# Nanobody mutations against a bacterial DUF4258 domain-containing protein

Target, a DUF4258 domain-containing protein: MLEPPGLRFIRAHVRAKRYRLTTHATTVRLERSITIPALERALLTGEIIERYPHDRPYPSCLVFGWLASGDPLHVVCSRGNIEPALRIVTLYEPEDALWGSDYKTRKVRK

Starting nanobody binder (both chains numbered sequentially): QVQLVESGGGLVQAGDSLRLSCAASGRTSSVIGMGWFRQALGKEREFVAVINSYGGSTYYTDSVKGRFTISRDNAKNTVYLQMNSLKPEDTAVYYCARGDGPPFYKLLDPNYYDYWGQGTQVTVSS

Predicted complex (target, then binder):
């Protein structure tokens, strides 16, 4: 059973260029004009704020990082058993409706 | 501002088909899936069908497998539920829901969702 990717795993694979974006993640990245260097910087300097050992097909985690603009970025990363093992599943700017002002704490359900 | 608008409900006879539509508006970059839930009179809201955004995988409750098909038009940000061979037991208010942000495994759980439509009534007479 694989574990969610940790920061050391993520950063090593990002530095080595051993990762792949899903088609969905690529679409969102291009729609938001987020460059590959900007995505990589957010992953290299960000922190894991949630872990999802039960995500399918592979366990995943949520990384919080910053864009150069000062905007927050959430990146969902998974760890599989097929190379490249690091996958960027999706990314988005956290919505104030769902996330607290720290961009790390989920707002309470209504 | 996120809005979900369901349509396509109505009164039909057992064996008939209906197609429900759910048009979603608002920011879409955080969407990981959309689904249909239903609530029969006097019962709790239950999972019917979900489609995830990043592989198009679909999931169905056992009682609708083979009869209902969920699909998505990404260009229109619209999800559909094709409901064939309808039974009186399918009578319910059908709700569309949108899942934003991880985790993916919670897409089948109605408590995960924060964005819901107002519902559309489906009534199947025997």
């Amino acid at each position: 059973m694989l574990e969610p990717p940790g920061l050391r795993f993520i950063r090593a694979h990002v530095r080595a260029k051993r990762y792949r974006l899903t088609t969905h993640a690529t679409t969102v990245r291009l729609e938001r004009s987020i460059t590959i260097p900007a995505l990589e910087r957010a992953l290299l300097t960000g922190e894991i704020i949630e872990r999802y050992p039960h995500d399918r097909p592979y366990p995943s985690c949520l990384v919080f990082g910053w864009l150069a603009s000062g905007d927050p970025l959430h990146v969902v990363c998974s760890r599989g058993n097929i190379e490249p093992a690091l996958r960027i599943v999706t990314l988005y700017e956290p919505e104030d409706a769902l996330w607290g002002s720290d961009y790390k704490t989920r707002k309470v359900r209504k | 501002q996120v809005q979900l608008v369901e349509s396509g409900g109505g009164l039909v006879q057992a064996g008939d088909s209906l197609r429900l539509s759910c048009a979603a508006s608002g920011r879409t970059s955080s969407v990981i899936g959309m689904g249909w839930f239903r609530q029969a009179l006097g019962k709790e809201r239950e999972f019917v069908a979900v489609i995830n955004s990043y592989g198009g995988s679909t999931y169905y409750t056992d009682s609708v497998k083979g009869r209902f098909t969920i699909s998505r038009d990404n260009a229109k940000n619209t999800v559909y539920l094709q409901m064939n061979s309808l039974k009186p037991e399918d009578t319910a208010v059908y709700y569309c829901a949108r899942g934003d942000g991880p985790p993916f495994y919670k897409l089948l759980d109605p408590n995960y969702y924060d964005y819901w439509g107002q519902g559309t009534q489906v009534t199947v007479s025997s």

All structures and outcomes below were predicted by computation, and none was measured in the laboratory.

## Trial 1: Gly99→Ala

Binder Gly99, in CDR3, had no lasting contact with the target. The mutation was predicted to be neutral and was not kept. Alanine made no steady contact either. Elsewhere, binder Tyr54 gained a hydrogen bond to target Ser78, while bonds to target Arg32, Glu95 and Arg109 disappeared, with no apparent net effect.

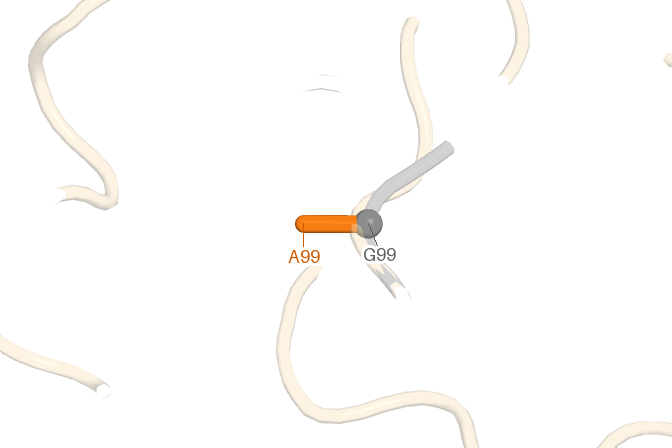
Gly99→Ala, with no target residue near enough to draw; close-ups show the old side chain in gray, the new in orange and target residues in blue. Dashes in these pictures mark polar contacts in a single prediction; the text counts only contacts that most of the models share.

## Trial 2: Pro102→Phe

Binder Pro102, in CDR3, nestled against target Tyr52, Leu62, Val76 and Tyr92, and its backbone hydrogen-bonded to target Arg106. Phenylalanine was predicted to be severely damaging and was dropped. No reliable binding arrangement emerged, perhaps because this hydrophobic pocket needed the compact shape and constrained backbone of proline.

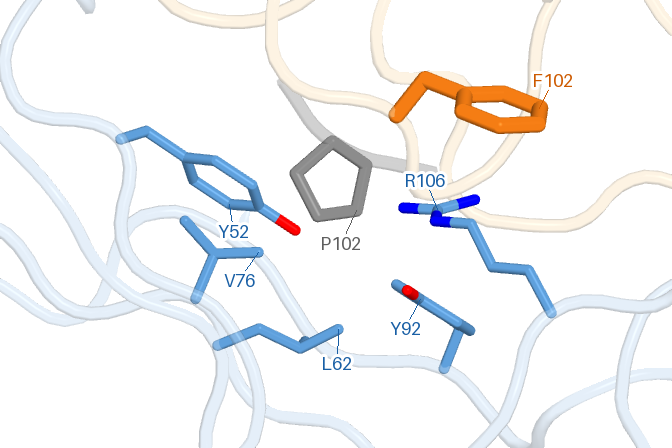
Pro102→Phe among target Tyr52, Leu62, Val76, Tyr92 and Arg106.

## Trial 3: Ser53→Lys

Binder Ser53, in CDR2, only grazed target His24. The lysine variant ranked far worse, so serine stayed. The variant could not be placed confidently on the target, suggesting little room for a long, charged side chain beside the His24 helix.

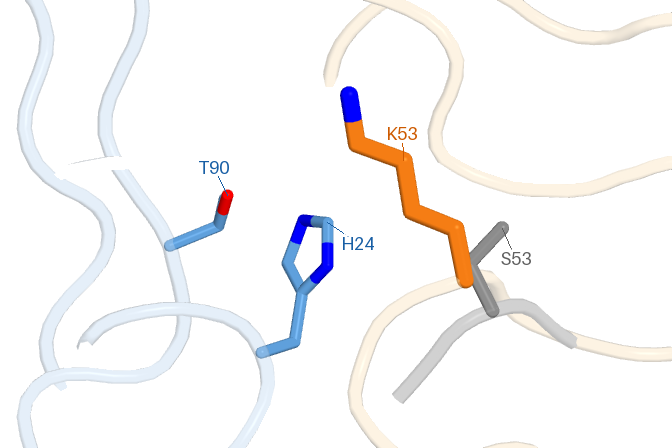
Ser53→Lys beside target His24 and Thr90.

## Trial 4: Arg27→Asn + Ile32→Ser + Gly99→Ala

In the binder's CDR1, Arg27 formed a salt bridge with target Glu93 but lay near the like charge of target Arg32. Binder Ile32 and Gly99 had no steady contacts. The combination was predicted to be advantageous and became the best design so far.

Asn27 brushed target Arg32 and Glu95, while Ser32 and Ala99 stayed out of contact. Binder Asp100 and Tyr112 gained contacts with target Lys110, and binder Phe104 with target Val76, although binder Arg98 and Tyr115 lost their bonds to target Glu95. Relief of charge repulsion may have helped, but no mutation could be credited individually, and Gly99→Ala alone had been neutral.

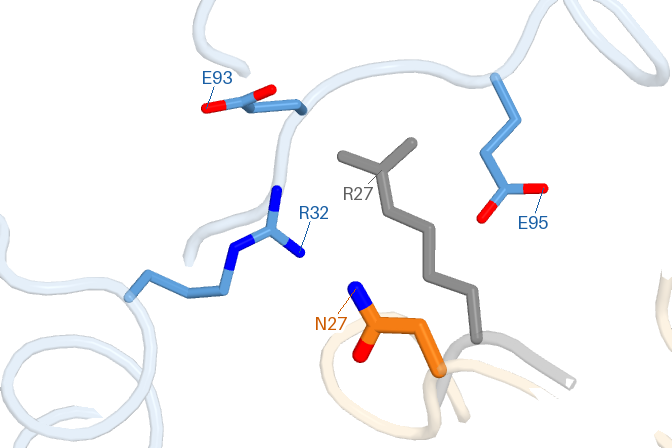
Arg27→Asn near target Arg32, Glu93 and Glu95.

## Trial 5: Gly55→Asp

Binder Gly55, in CDR2, did not touch the target consistently. Aspartate gave a better predicted binder and was carried forward. It made no steady contact either, so the contacts did not explain the gain.

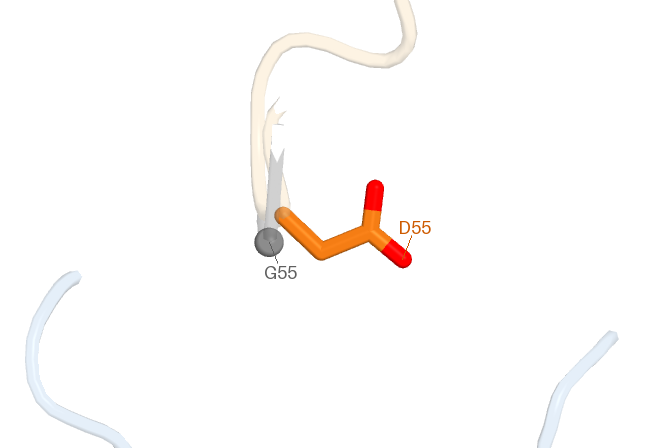
Gly55→Asp, with no target residue near enough to draw.

## Trial 6: Tyr115→Arg

Binder Tyr115, in CDR3, rested against target Leu98. With arginine, the variant ranked worse than the best design so far and was set aside. Arg115 still touched Leu98 and added a salt bridge to target Glu95. An aromatic ring probably covered the leucine better, and an exposed ion pair may have offered little compensation.

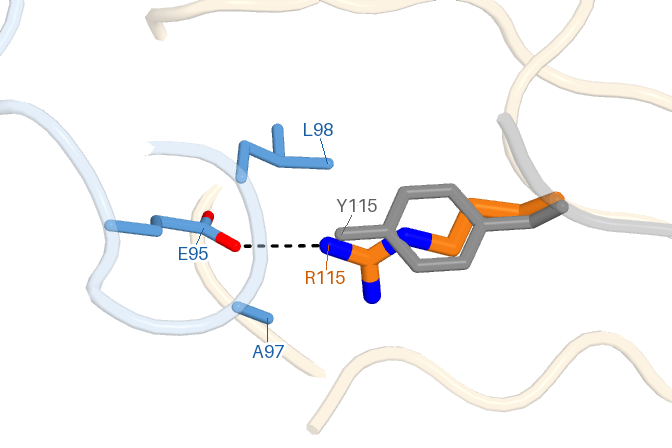
Tyr115→Arg beside target Glu95, Ala97 and Leu98.

## Trial 7: Ser29→Thr

Binder Ser29, in CDR1, lightly touched target His24, Val28, Thr90, Leu91 and Tyr92. Threonine was predicted to be tolerated, without benefit, and was not adopted. It leaned on target Arg32, and binder Asn27 gained a hydrogen bond to target Glu95. These contacts at the rim apparently added little.

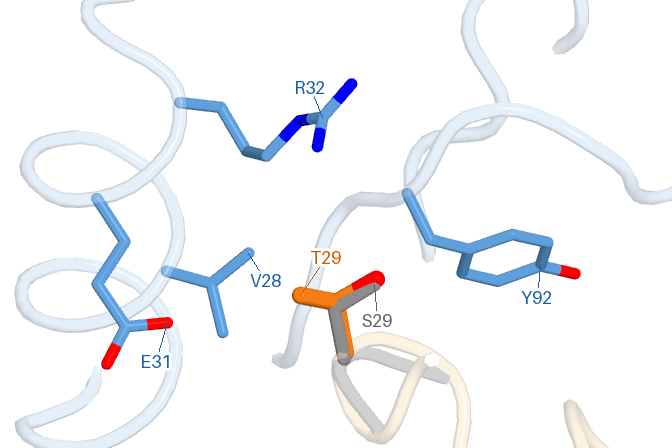
Ser29→Thr near target Val28, Glu31, Arg32 and Tyr92.

## Trial 8: Phe104→Trp

Binder Phe104, in CDR3, lay against target Asp55 and Val89, with a backbone hydrogen bond to that aspartate. The tryptophan variant ranked about the same, leaving the best design so far unchanged. Trp104 kept those contacts, reached target Val76 and hydrogen-bonded to the backbone of target Arg56. There seemed to be room for a larger ring, but no reward for it.

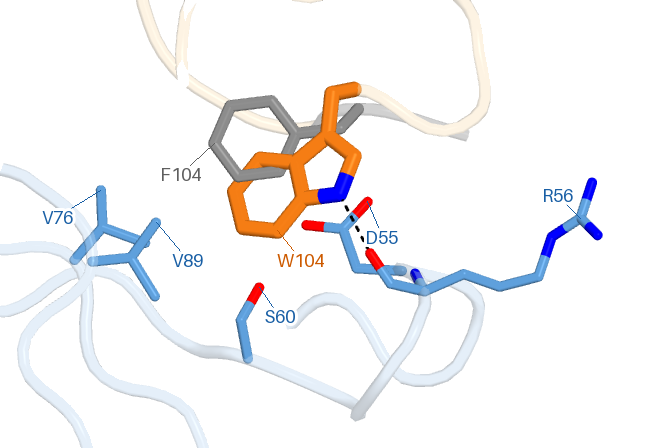
Phe104→Trp among target Asp55, Arg56, Ser60, Val76 and Val89.

## Trial 9: Asn27→His + Asp100→Tyr + Tyr105→Ala

Binder Asn27 skimmed target Glu95. In CDR3, binder Asp100 sat near that glutamate's like charge, touched target Leu98 and bonded through its backbone to target Lys110. Binder Tyr105 lay against target His54 and Asp55, with a backbone hydrogen bond to the latter. Together the mutations made a poorer predicted binder and were discarded.

His27 remained marginal, Tyr100 kept only the Leu98 contact, and Ala105 held target Asp55 but lost His54. Binder residues 100, 106, 112 and 114 all lost their contacts with target Lys110. That release may explain the decline, though the responsible mutation was not isolated.

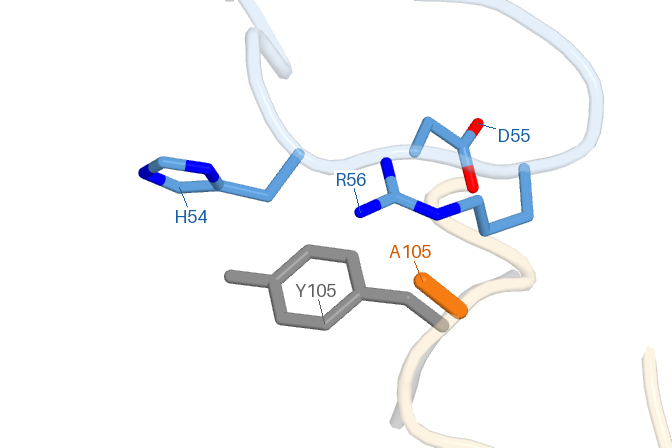
Tyr105→Ala beside target His54, Asp55 and Arg56.

## Trial 10: Pro102→Ile

Binder Pro102 occupied the pocket lined by target Tyr52, Leu62, Val76 and Tyr92. Isoleucine ranked far worse and was rejected. It yielded no dependable pose, so hydrophobicity alone did not seem to substitute for the proline ring.

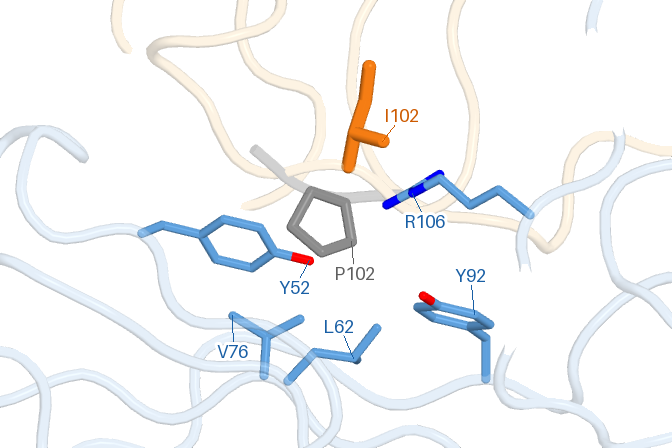
Pro102→Ile among target Tyr52, Leu62, Val76, Tyr92 and Arg106.

## Trial 11: Ser29→Arg + Phe104→Pro + Tyr105→Ala

Binder Ser29 made only glancing contacts, while binder Phe104 and Tyr105 both lay against target Asp55 and bonded to it through their backbones. This set was predicted to be highly damaging and was not kept. Its placement on the target was uncertain. Proline lacks a backbone NH and could have disrupted the bonding to target Asp55, while Arg29 could have repelled target Arg32, but these effects were not separated.

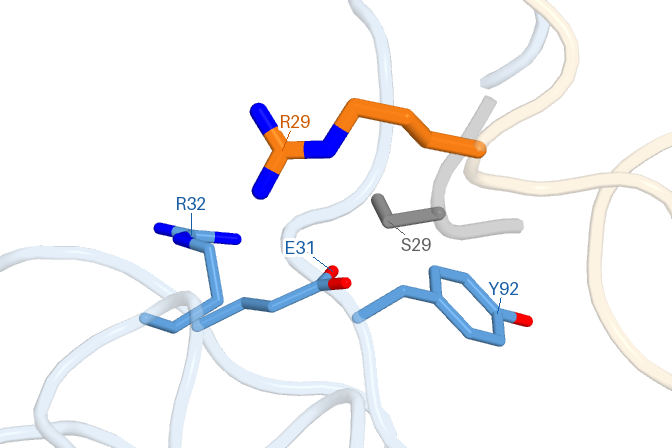
Ser29→Arg near target Glu31, Arg32 and Tyr92.

## Trial 12: Ser30→Glu + Pro102→Ser + Asp114→Ile

Binder Ser30, in CDR1, touched target Tyr92, and binder Pro102 filled the hydrophobic pocket. Binder Asp114, in CDR3, contacted target Leu98 and formed a salt bridge with target Lys110. The result was a much poorer predicted binder, which was dropped. No convincing complex was modelled. Losing the proline might have been enough, although the other mutations could have contributed.

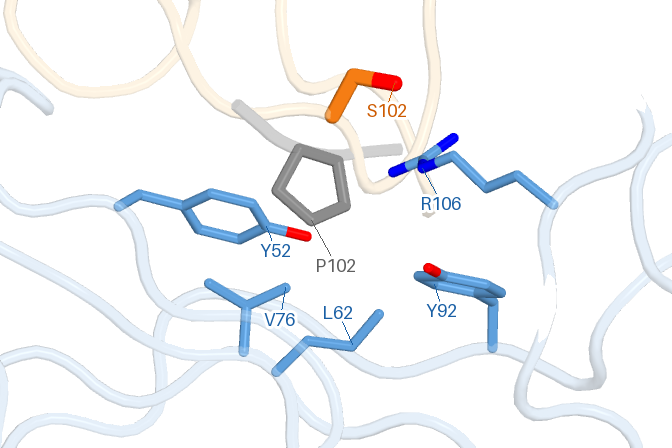
Pro102→Ser among target Tyr52, Leu62, Val76, Tyr92 and Arg106.

## Trial 13: Tyr105→Asp

Binder Tyr105 rested on target His54 and Asp55, its backbone bonded to the latter. Aspartate was predicted to be tolerated but offered no gain, so tyrosine remained. Asp105 preserved these contacts despite approaching the like charge of target Asp55. The backbone probably mattered more here than the ring.

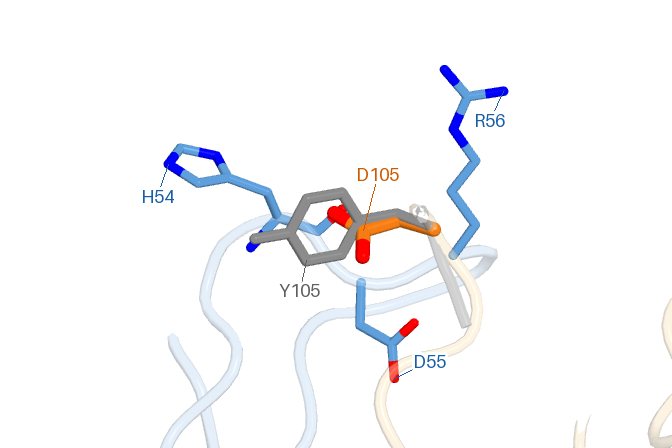
Tyr105→Asp beside target His54, Asp55 and Arg56.

## Trial 14: Tyr115→Phe

Binder Tyr115 covered target Leu98. The phenylalanine variant ranked level with the best design so far and did not replace it. Phe115 kept the same contact. Together with the arginine result, this suggested that the ring was useful and the hydroxyl dispensable.

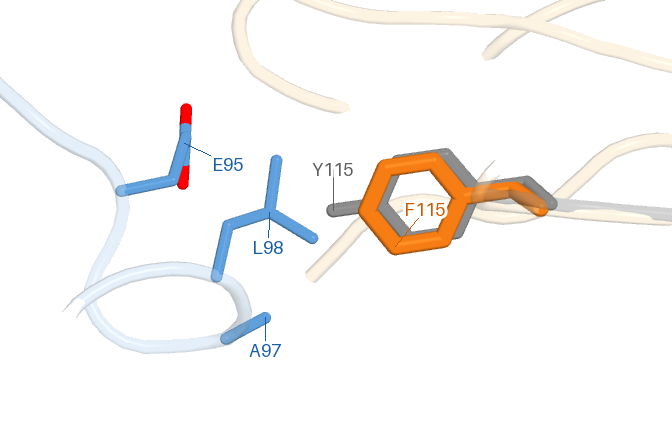
Tyr115→Phe beside target Glu95, Ala97 and Leu98.

## Trial 15: Pro102→Ala

Binder Pro102 sat in the hydrophobic pocket, its backbone bonded to target Arg106. With alanine, predicted binding was far poorer, and proline was retained. No trustworthy pose was found. Since a smaller residue fared badly too, excess bulk could not be the whole explanation, and proline probably supplied both fit and loop shape.

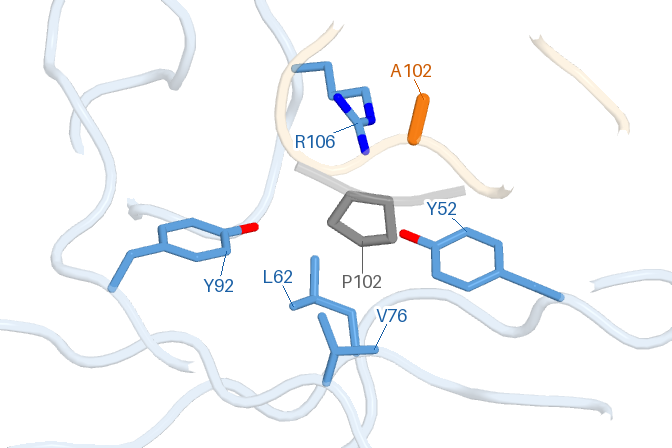
Pro102→Ala among target Tyr52, Leu62, Val76, Tyr92 and Arg106.

## Trial 16: Phe104→Leu

Binder Phe104 pressed against target Asp55 and Val89 and made a backbone hydrogen bond to the aspartate. Leucine ranked better, and this variant became the best design so far.

Leu104 kept only the backbone bond. Elsewhere, binder Ser29 settled against target Arg32, and the backbone of binder Ser53 bonded to target His24. The smaller side chain may have let CDR1 and CDR2 seat more closely. As with tryptophan, more contact at position 104 did not mean a higher rank.

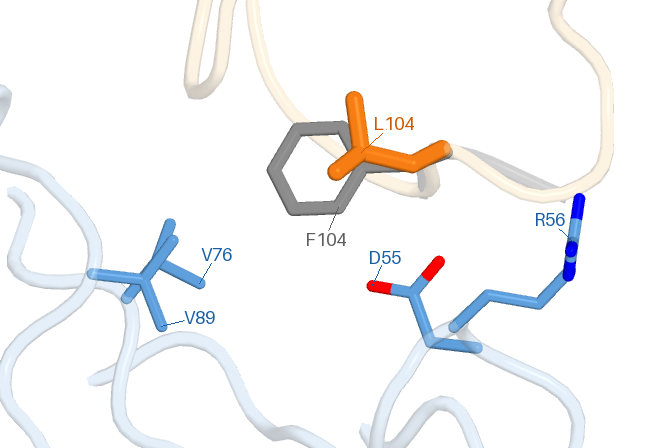
Phe104→Leu among target Asp55, Arg56, Val76 and Val89.

## Trial 17: Ser53→Tyr + Asp100→Ile + Leu104→Arg

Binder Ser53, Asp100 and Leu104 made backbone hydrogen bonds to target His24, Lys110 and Asp55, respectively, and Asp100 also touched target Leu98. Changing them together was predicted to be very damaging, and none was kept. The binder had no well-defined position on the target. Crowding at position 53 would fit the lysine result, but Ile100 or Arg104 could also have been responsible.

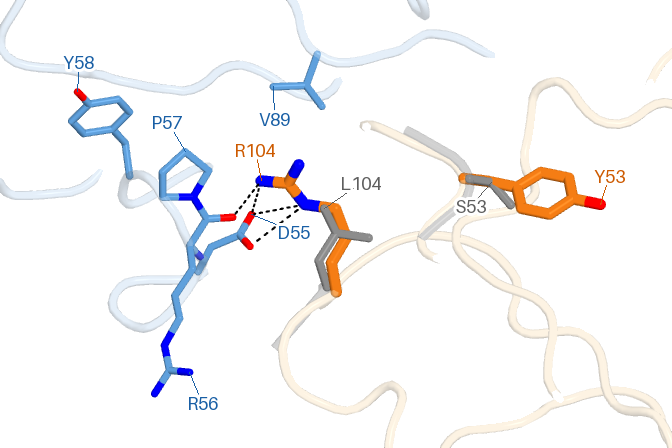
Leu104→Arg and Ser53→Tyr near target Asp55, Arg56, Pro57, Tyr58 and Val89.

## Trial 18: Ser29→Tyr + Pro102→Val + Pro103→Met

Binder Ser29 touched target Arg32, and binder Pro102 filled its pocket, with the neighboring Pro103 against target Tyr52. The variant ranked far below the best design so far and was discarded. No credible pose emerged. Removing both prolines probably loosened the CDR3 turn, though the individual effects remained unknown.

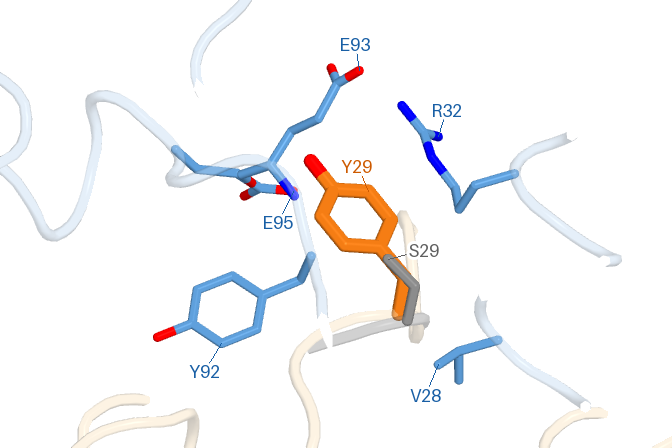
Ser29→Tyr near target Val28, Arg32, Tyr92, Glu93 and Glu95, with the variant laid onto the earlier design's pose.

## Trial 19: Pro102→Arg

Binder Pro102 contacted target Tyr52, Leu62, Val76, Tyr92 and Arg106. Arginine produced a far poorer predicted binder and was not adopted.

The pose shifted, and Arg102 lay outside the pocket against the like-charged target Arg106. Binder Asp100 and Gly101 gained backbone bonds to that residue, but backbone bonds to target Lys110 and from binder Tyr105 to target Asp55 were lost, as was the binder's Ser29 contact with target Arg32. The pocket apparently could not accommodate a long, charged side chain.

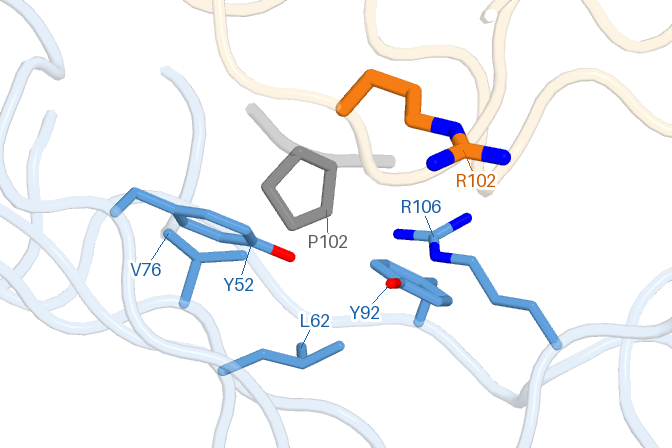
Pro102→Arg with target Tyr52, Leu62, Val76, Tyr92 and Arg106.

## The resulting design

The best design overall came from trial 16 and carried Arg27→Asn + Ile32→Ser + Gly55→Asp + Gly99→Ala + Phe104→Leu. It ranked far better than the starting nanobody, and its interface was predicted with confidence.

Final sequence: QVQLVESGGGLVQAGDSLRLSCAASGNTSSVSGMGWFRQALGKEREFVAVINSYDGSTYYTDSVKGRFTISRDNAKNTVYLQMNSLKPEDTAVYYCARADGPPLYKLLDPNYYDYWGQGTQVTVSS

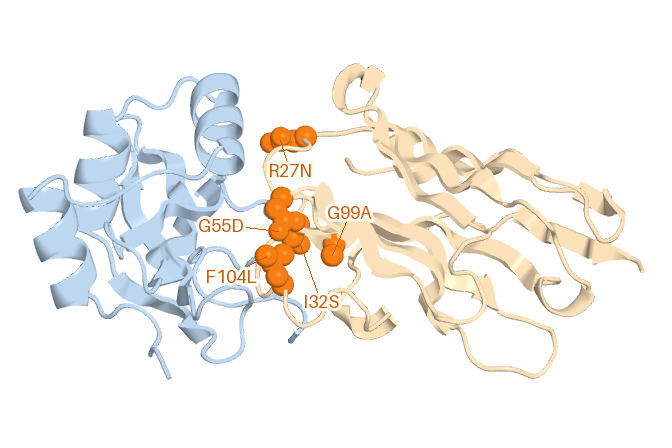
The final complex, with the target in pale blue, the binder in pale orange and side chains that differ from the start as orange spheres.

## What the predictions favored against this target

Above all, the predictions favored proline at binder position 102, in the pocket of target Tyr52, Leu62, Val76 and Tyr92. Every variant lacking it ranked far worse, whether the replacement was small, branched, aromatic or charged. Binder Pro103 added contact with target Tyr52 but was never varied alone.

Binder positions 104 and 105 held target Asp55 through their backbones. Leucine was preferred to aromatic rings at 104, while 105 accepted tyrosine or aspartate. An aromatic residue at binder position 115 suited target Leu98 better than arginine did. Binder Asp100, Lys106, Tyr112 and Asp114 gathered around target Lys110, an arrangement that appeared worth preserving.

In the binder's other loops, small residues were favored: serine at 53 beside target His24, and serine or threonine at 29 beside target Arg32. Binder Ser30 touched target Tyr92, and binder Tyr54 lay against target His24, Val89 and Thr90, though neither was tested alone. Aspartate at binder position 55 helped without a direct contact.

The predictions argued against replacing binder Pro102, putting lysine at 53 or trading the ring at 115 for a salt bridge. Less certainly, since these changes came only in combinations, they also disfavored bulk at binder position 29, proline or arginine at 104, and loosening the hold on target Lys110.